The target is a winged helix-turn-helix domain-containing protein from the Terrabacteria group.

Target sequence: MAIPDFQAFMYPFLILLKDKKEHSLQEAYSFLAEHFQLTDEEKEERLPSGKQLVYHNRIGWARTYLSKAGLLRIVRRATFVITESGQELINDPSINKLSKNDLLKYKGIQTFLKSKE

Starting nanobody, numbered sequentially along its chain: QVQLQESGGGLVQAGDSLRLSCAASGRIFLIDEVGWFRQAPGKEREFVAGIIWDNGNTHYADFVKGRFTISRDNVKNTVYLQMNSLKPEDTAVYYCAADDAVLSYSGSGDYDYWGQGTQVTVSS

Here is the predicted structure of the unmutated complex.
């Protein structure tokens, strides 16, 4: 299977944080690579620039969207904890995945999307 | 790309205060943290203070001992380092640096974007 789009990483990223403890970006890389059963080849694939692994980049974007939506917060360099809003989202039994559209209701995301354009 | 521009350095006397500024421009939505570093002649560059861009949480090196305060102006996209009770040992080139939200790092400690540095000289 190809490496998932960054949107696919968002919900499982929050699942990593569900224990309300601090987790690192390195933990997220390992957890999500295992969750999606990425092959050794997929884990070695690099962006055209050669500077970053593709799956690291996509997880980084997933983390960024989640943070801008207020579903997690950064406690220090590359270390995160779930927010109350993030906890409410993963406790909702009708939700098992996230897209960019699902995030539009969070106040910070609209500002972020305009600044990205 | 994020660009960082320091200003506010200069020559002051021991006991004086000085405020450094770090103006961020470019793709600033990529910034997770801004930090101040300093490097005195013949010494390694060392961390001074850091601030998490989105929530304003701060942290400081032990040698600061409450004399320095880092802050952010959300409108100007500028980070400040207020330095009070300056001592001759605070003499150094001060650098502003920022971490990128998306780039991976292995825990090497290096920030992704750096300013050019501004000289602070404290005479006794």
């Amino acid at each position: 299977m190809a490496i998932p789009d960054f949107q696919a990483f968002m919900y499982p990223f929050l699942i990593l944080l569900k224990d309300k403890k601090e987790h690192s970006l390195q933990e997220a890389y390992s957890f999500l690579a295992e969750h999606f059963q990425l092959t050794d080849e997929e884990k070695e694939e690099r962006l055209p620039s050669g500077k970053q692994l593709v799956y690291h980049n996509r997880i980084g974007w997933a983390r960024t969207y989640l943070s801008k939506a207020g579903l997690l917060r950064i406690v220090r360099r590359a270390t995160f904890v779930i927010t109350e809003s993030g906890q409410e989202l993963i406790n909702d039994p009708s939700i098992n995945k996230l897209s960019k559209n699902d995030l539009l209701k969070y106040k910070g995301i609209q500002t972020f999307l305009k600044s990205k354009e | 790309q994020v660009q960082l521009q320091e200003s506010g350095g200069g020559l002051v006397q021991a006991g004086d205060s000085l405020r450094l500024s770090c103006a961020a421009s470019g793709r600033i939505f990529l910034i997770d943290e801004v930090g101040w570093f300093r490097q005195a002649p013949g010494k390694e560059r060392e961390f001074v203070a850091g601030i998490i861009w989105d929530n304003g949480n701060t942290h400081y090196a032990d040698f600061v001992k409450g004399r320095f305060t880092i802050s952010r102006d959300n409108v100007k996209n500028t980070v400040y380092l207020q330095m009070n009770s300056l001592k001759p040992e605070d003499t150094a080139v001060y650098y502003c640096a920022a971490d990128d939200a998306v780039l991976s790092y292995s825990g090497s400690g290096d920030y992704d974007y750096w300013g050019q540095g501004t000289q602070v000289t404290v005479s006794s």

All structures and binding changes here come from computational prediction, not from measurement.

## Variant 1

How would you characterise the impact of mutating the nanobody's aspartate 32 to glutamate on the bound state?

The modelled bound state is essentially unaltered, so the starting design remains the running best. Either acid at this CDR1 position forms a salt bridge with target Arg63 and rests against Ile74. The longer glutamate adds a hydrogen bond to the target's Ala78 backbone, without evident benefit.

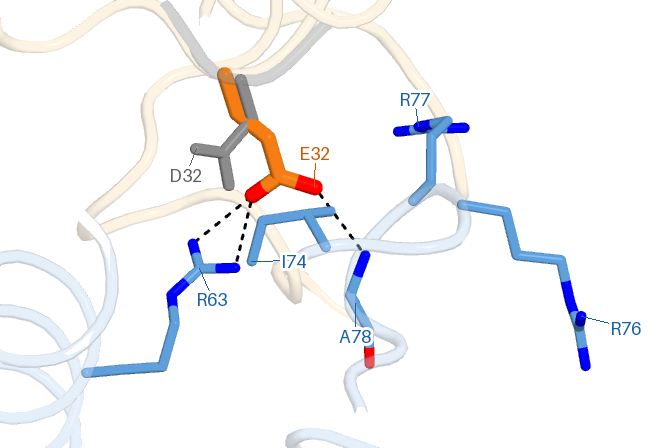
Aspartate 32 (gray) to glutamate (orange), with target Arg63, Ile74, Arg76, Arg77 and Ala78 in blue. Throughout, dashed lines are the polar contacts of just the one model drawn; the text goes by what most predictions agree on, which may be fewer bonds.

## Variant 2

Changing tyrosine 111 to phenylalanine makes a better binder than the running best: agree or disagree?

Disagree; it is predicted to be about equal, and tyrosine stays. Both rings lie against target Arg77 from CDR3, suggesting that the hydroxyl is dispensable.

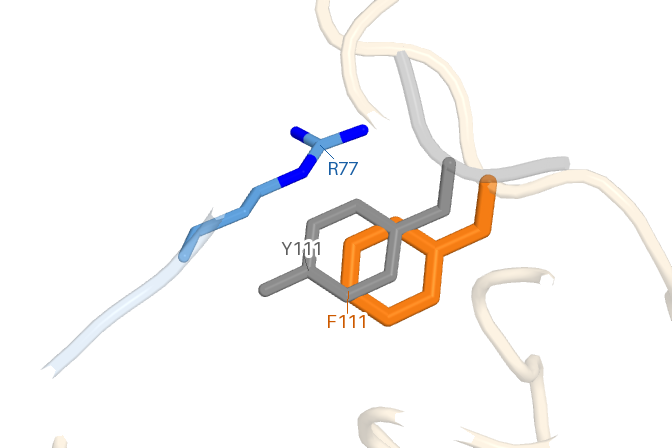
Tyrosine 111 to phenylalanine, beside target Arg77.

## Variant 3

Gain, loss or no change from tyrosine 111 to glutamate?

A large predicted loss, and the mutation is dropped. An acid might seem a natural partner for target Arg77, but it sacrifices the ring that lies against that arginine. The glutamate variant cannot be placed reliably, so the ring's importance is an inference.

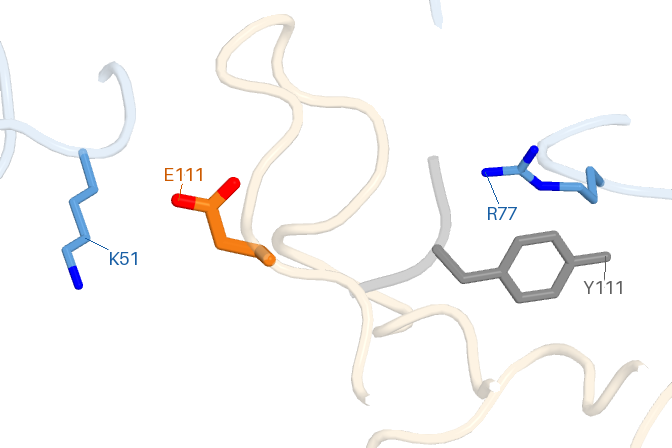
Tyrosine 111 to glutamate, overlaid on the earlier design's pose, with target Lys51 and Arg77.

## Variant 4

After changing isoleucine 52 to serine, how well does this nanobody bind?

Less well, by prediction, so isoleucine stays. This CDR2 residue sits against target Ile74 and Arg76, whereas small, polar serine only grazes Ile74. New contacts elsewhere, including those of nanobody Glu33 with target Arg77, apparently cannot replace the lost packing.

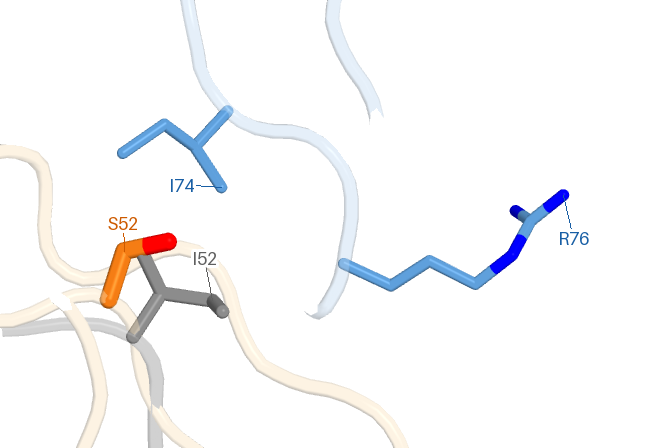
Isoleucine 52 to serine, with target Ile74 and Arg76.

## Variant 5

Does phenylalanine 29 to glutamate give better affinity than the running best has?

No, predicted affinity is poorer, and phenylalanine is retained. Its CDR1 ring touches target Trp61, Phe112, Ser115 and Lys116. Glutamate keeps only Phe112 of these, while adding a backbone hydrogen bond to target Lys68. This partly aromatic patch probably prefers a broad, nonpolar partner.

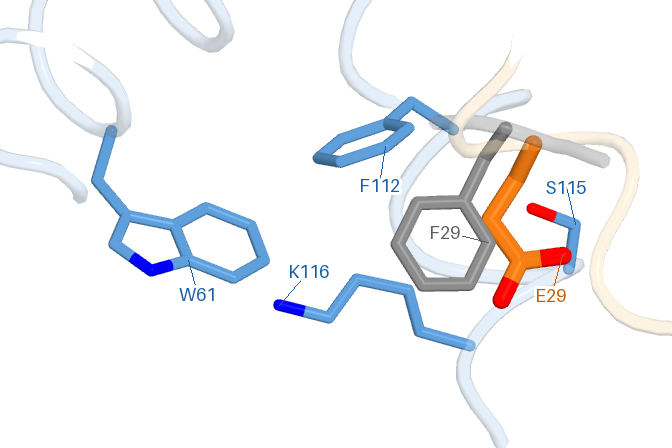
Phenylalanine 29 to glutamate, with target Trp61, Phe112, Ser115 and Lys116.

## Variant 6

What does valine 102 to threonine do to the bound state?

The modelled bound state is destabilised, so valine stays. In CDR3, it nestles against target Asn57, Gly60 and Trp61. Threonine keeps the backbone hydrogen bond to target Gln52 but loses Asn57, and nanobody Ala101 loses its bond to target Arg63. The two side chains are similarly shaped, which points to polarity as the problem.

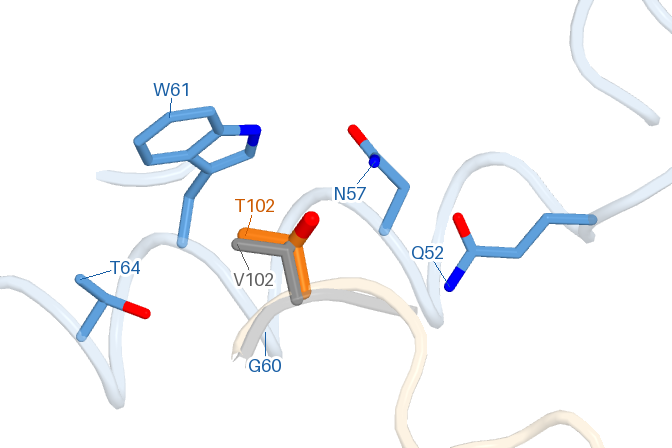
Valine 102 to threonine, with target Gln52, Asn57, Gly60 and Trp61.

## Variant 7

Isoleucine 52 to glycine improves on the running best: agree or disagree?

Disagree; it is predicted to bind worse and is discarded. With no side chain, the position loses target Ile74 and Arg76 and makes no lasting contact. Together with the serine result, this suggests a need for hydrophobic bulk.

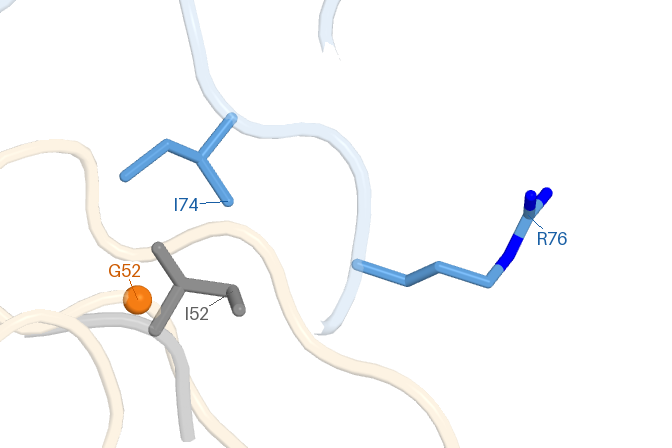
Isoleucine 52 to glycine, with target Ile74 and Arg76.

## Variant 8

Gain, loss or no change from aspartate 32 to lysine?

A large computed loss, so aspartate stays. No dependable pose emerges for this variant, but charge offers a likely explanation: both aspartate and glutamate pair with target Arg63, which lysine would repel.

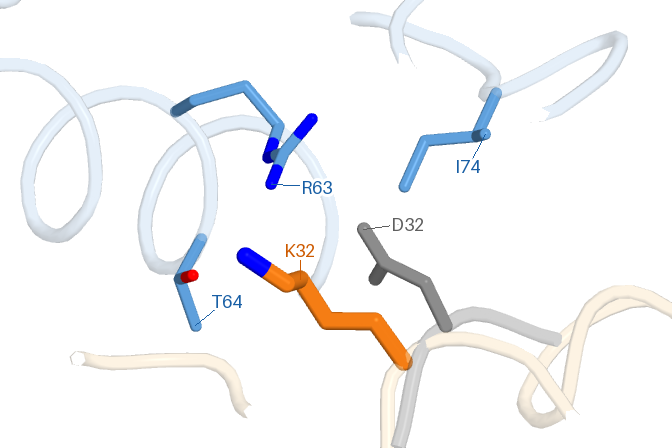
Aspartate 32 to lysine, with target Arg63, Thr64 and Ile74.

## Variant 9

After changing aspartate 110 to serine, how well does this nanobody bind?

It is expected to bind about as well, and the running best stands. This CDR3 position bonds to target Arg77 through its backbone, which serine can also do. Nanobody Phe29 loses contact with target Trp61 at no apparent cost.

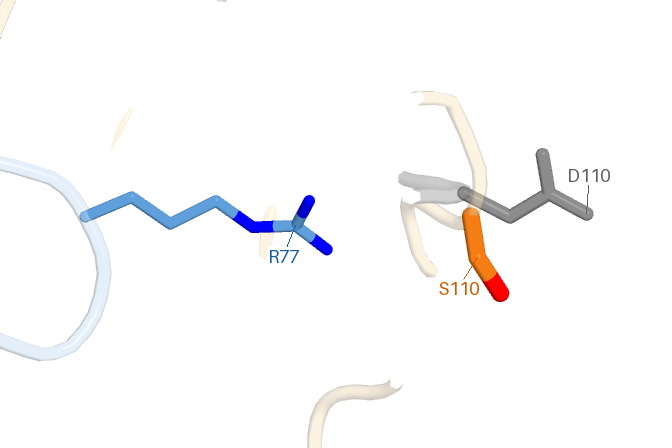
Aspartate 110 to serine, beside target Arg77.

## Variant 10

Does tyrosine 105 to glutamine give better affinity than the running best has?

Yes, predicted affinity is better, and this becomes the running best. The CDR3 residue keeps its backbone bond to target Gln26 and trades packing against Ala78 for a hydrogen bond to His56. Nearby, nanobody Ser104, Ser106 and Gly107 gain contacts with target Tyr29, Gln26 and Arg77, respectively. The flexible amide may both suit this polar surface and let the loop settle.

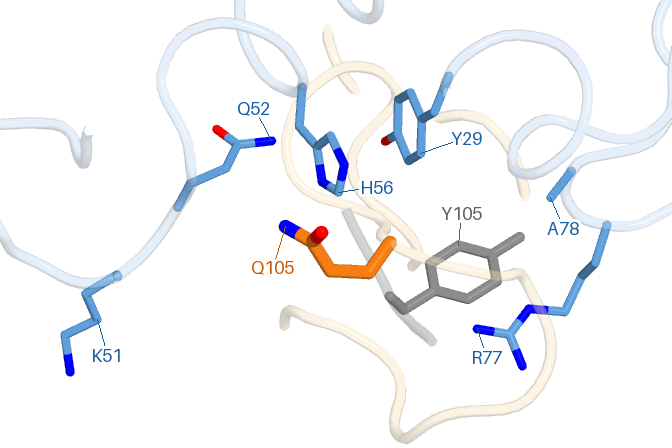
Tyrosine 105 to glutamine, with target Tyr29, His56, Arg77 and Ala78.

## Variant 11

With nanobody Gln105 in place, how does valine 102 to threonine affect the bound state?

The modelled bound state is strongly destabilised, and valine again stays. Threonine now loses packing against both Asn57 and Gly60 of the target, while nanobody Asp32, Ala101 and Gln105 each lose a contact. A hydroxyl seems unwelcome here in either background.

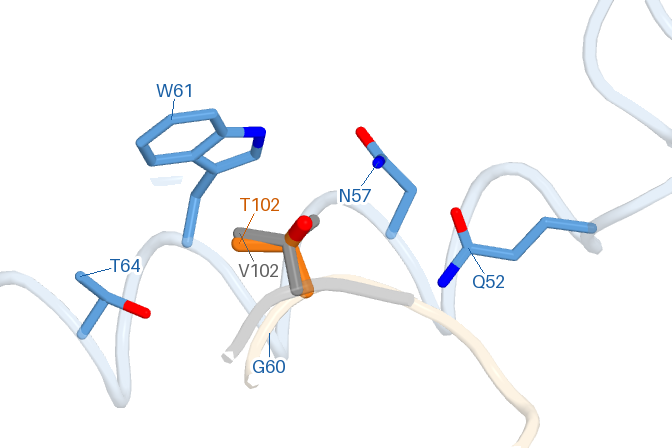
Valine 102 to threonine, with target Gln52, Asn57, Gly60 and Trp61.

## Variant 12

In the Gln105 design, tyrosine 111 to phenylalanine makes a better binder: agree or disagree?

Disagree; computed binding is about equal, so tyrosine remains. Either ring meets target Arg77, again suggesting that the aromatic face is what matters.

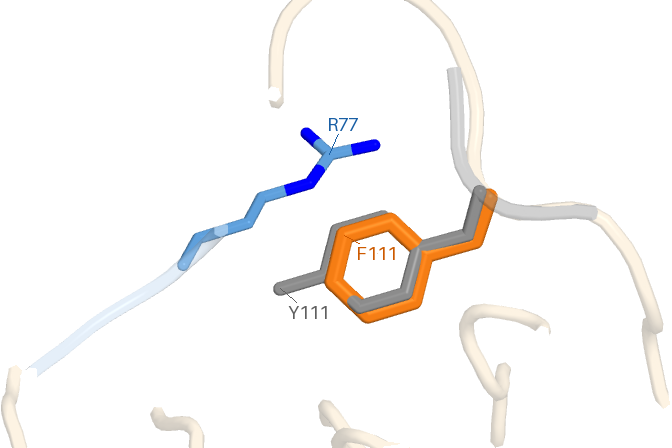
Tyrosine 111 to phenylalanine, beside target Arg77.

## Variant 13

Gain, loss or no change from leucine 30 to isoleucine?

No appreciable change is predicted, and leucine stays. Both hydrophobic isomers lean on target Trp61 from CDR1. Nanobody Ser104 and Gln105 lose backbone bonds, a reminder that not every shifted contact alters the outcome.

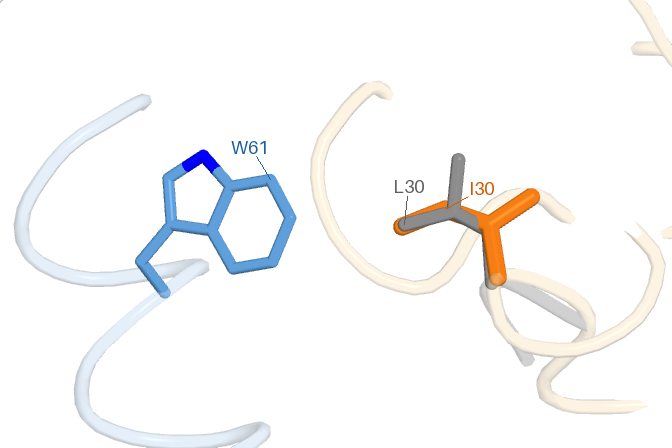
Leucine 30 to isoleucine, beside target Trp61.

## Variant 14

After changing isoleucine 28 to threonine, how well does this nanobody bind?

About as well as before in the model, so the mutation is not kept. Neither residue holds a contact with the target, which probably explains why this CDR1 position tolerates added polarity.

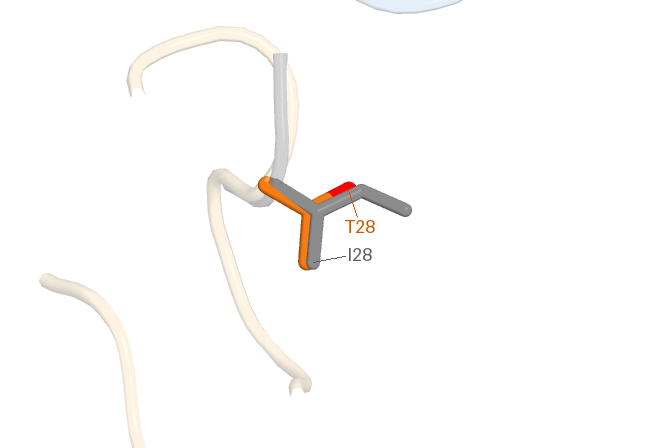
Isoleucine 28 to threonine, with no target residue near enough to draw.

## Variant 15

Does aspartate 110 to glutamate give better affinity than the running best has?

No, predicted affinity is about equal, and aspartate stays. In the running best it only brushes target Arg77, and the longer acid does the same, forming no salt bridge.

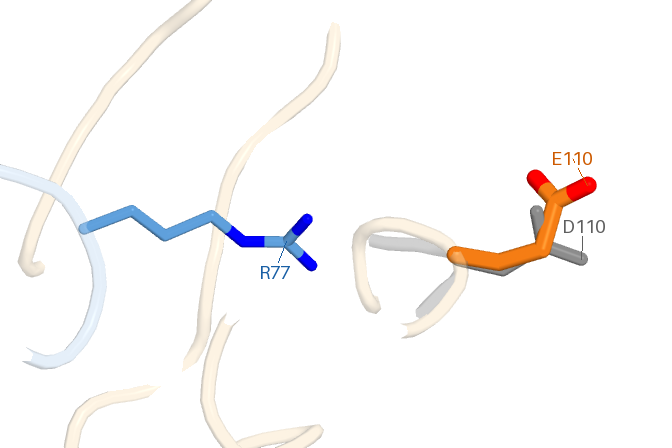
Aspartate 110 to glutamate, beside target Arg77.

## Variant 16

How would you characterise the impact of aspartate 54 to serine on the bound state?

The modelled bound state is greatly destabilised, so aspartate is kept. Its salt bridge from CDR2 to target Lys68 gives way to a glancing contact with Ile74. Nanobody Ser104 and Gln105 also lose hydrogen bonds, so the charge pair may help hold the wider interface in position.

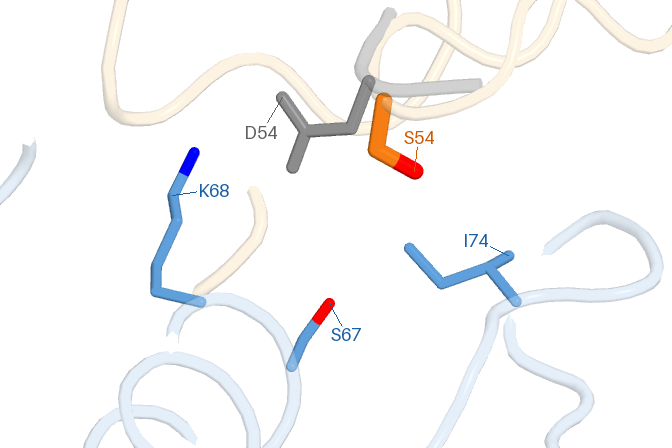
Aspartate 54 to serine, with target Ser67, Lys68 and Ile74.

## Variant 17

Serine 104 to aspartate improves on the running best: agree or disagree?

Agree; it is predicted to bind better and is carried forward with Gln105. Serine offers a backbone bond from CDR3 to target Tyr29, whereas aspartate hydrogen-bonds to Tyr29, Gln52 and His56 and rests against the histidine. A carboxylate plausibly suits this cluster of donors. Nanobody Gln105 gives up target Gln26 and His56 for Leu25 and the Ala78 backbone.

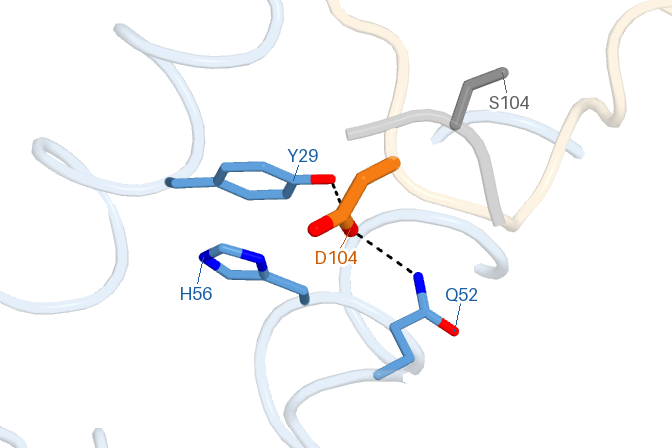
Serine 104 to aspartate, with target Tyr29, Gln52 and His56.

## Variant 18

Gain, loss or no change from glycine 107 to serine?

A predicted gain, and the mutation is kept. Glycine scarcely reaches target Arg77, but serine bonds to it through the backbone, as nanobody Ser106 and Gly109 now do too. Serine is less flexible than glycine and may steady CDR3 in a suitable shape.

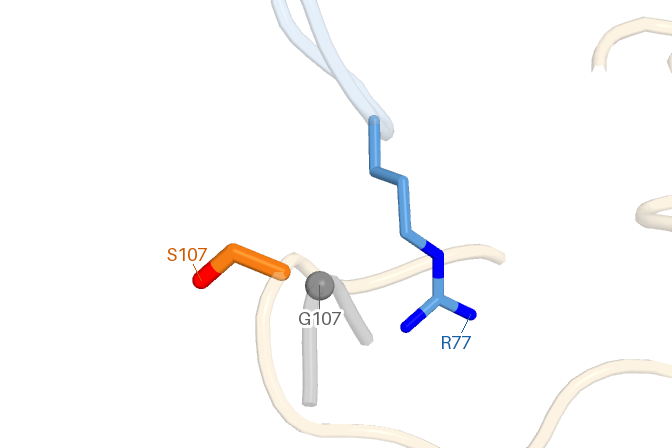
Glycine 107 to serine, beside target Arg77.

## What the target wants

The best design overall combines tyrosine 105 to glutamine, serine 104 to aspartate and glycine 107 to serine. It is predicted to bind far better than the start, with a confidently modelled interface.

Final sequence: QVQLQESGGGLVQAGDSLRLSCAASGRIFLIDEVGWFRQAPGKEREFVAGIIWDNGNTHYADFVKGRFTISRDNVKNTVYLQMNSLKPEDTAVYYCAADDAVLDQSSSGDYDYWGQGTQVTVSS

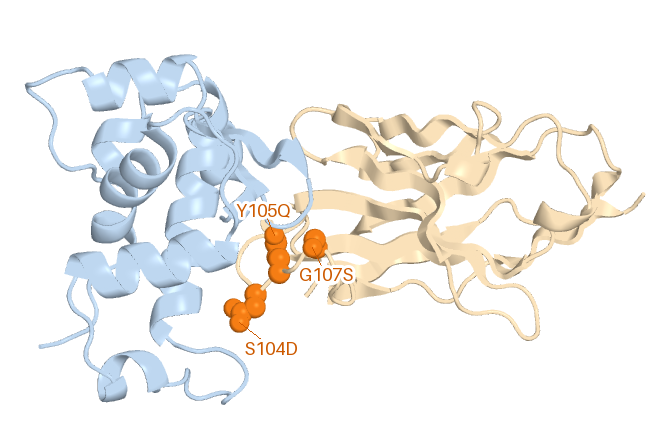
The final complex, with the target pale blue, the nanobody pale orange and the mutated side chains as orange spheres.

The predictions favour acids at nanobody positions 32 and 54, facing target Arg63 and Lys68. They also favour nonpolar packing: phenylalanine at 29, leucine or isoleucine at 30, isoleucine at 52, valine at 102 and an aromatic ring at 111. In CDR3, they prefer Asp104 among target Tyr29, Gln52 and His56, with Gln105 beside it and Ser107 in a loop whose backbone engages target Arg77. Nanobody Asp99 also pairs with that arginine, though no variant tests it.

Nanobody positions 28 and 110 tolerate the mutations tried. The predictions argue against reversing the charge at 32, removing it at 54, shrinking 52, adding a hydroxyl at 102, or replacing the ring at 29 or 111 with an acid.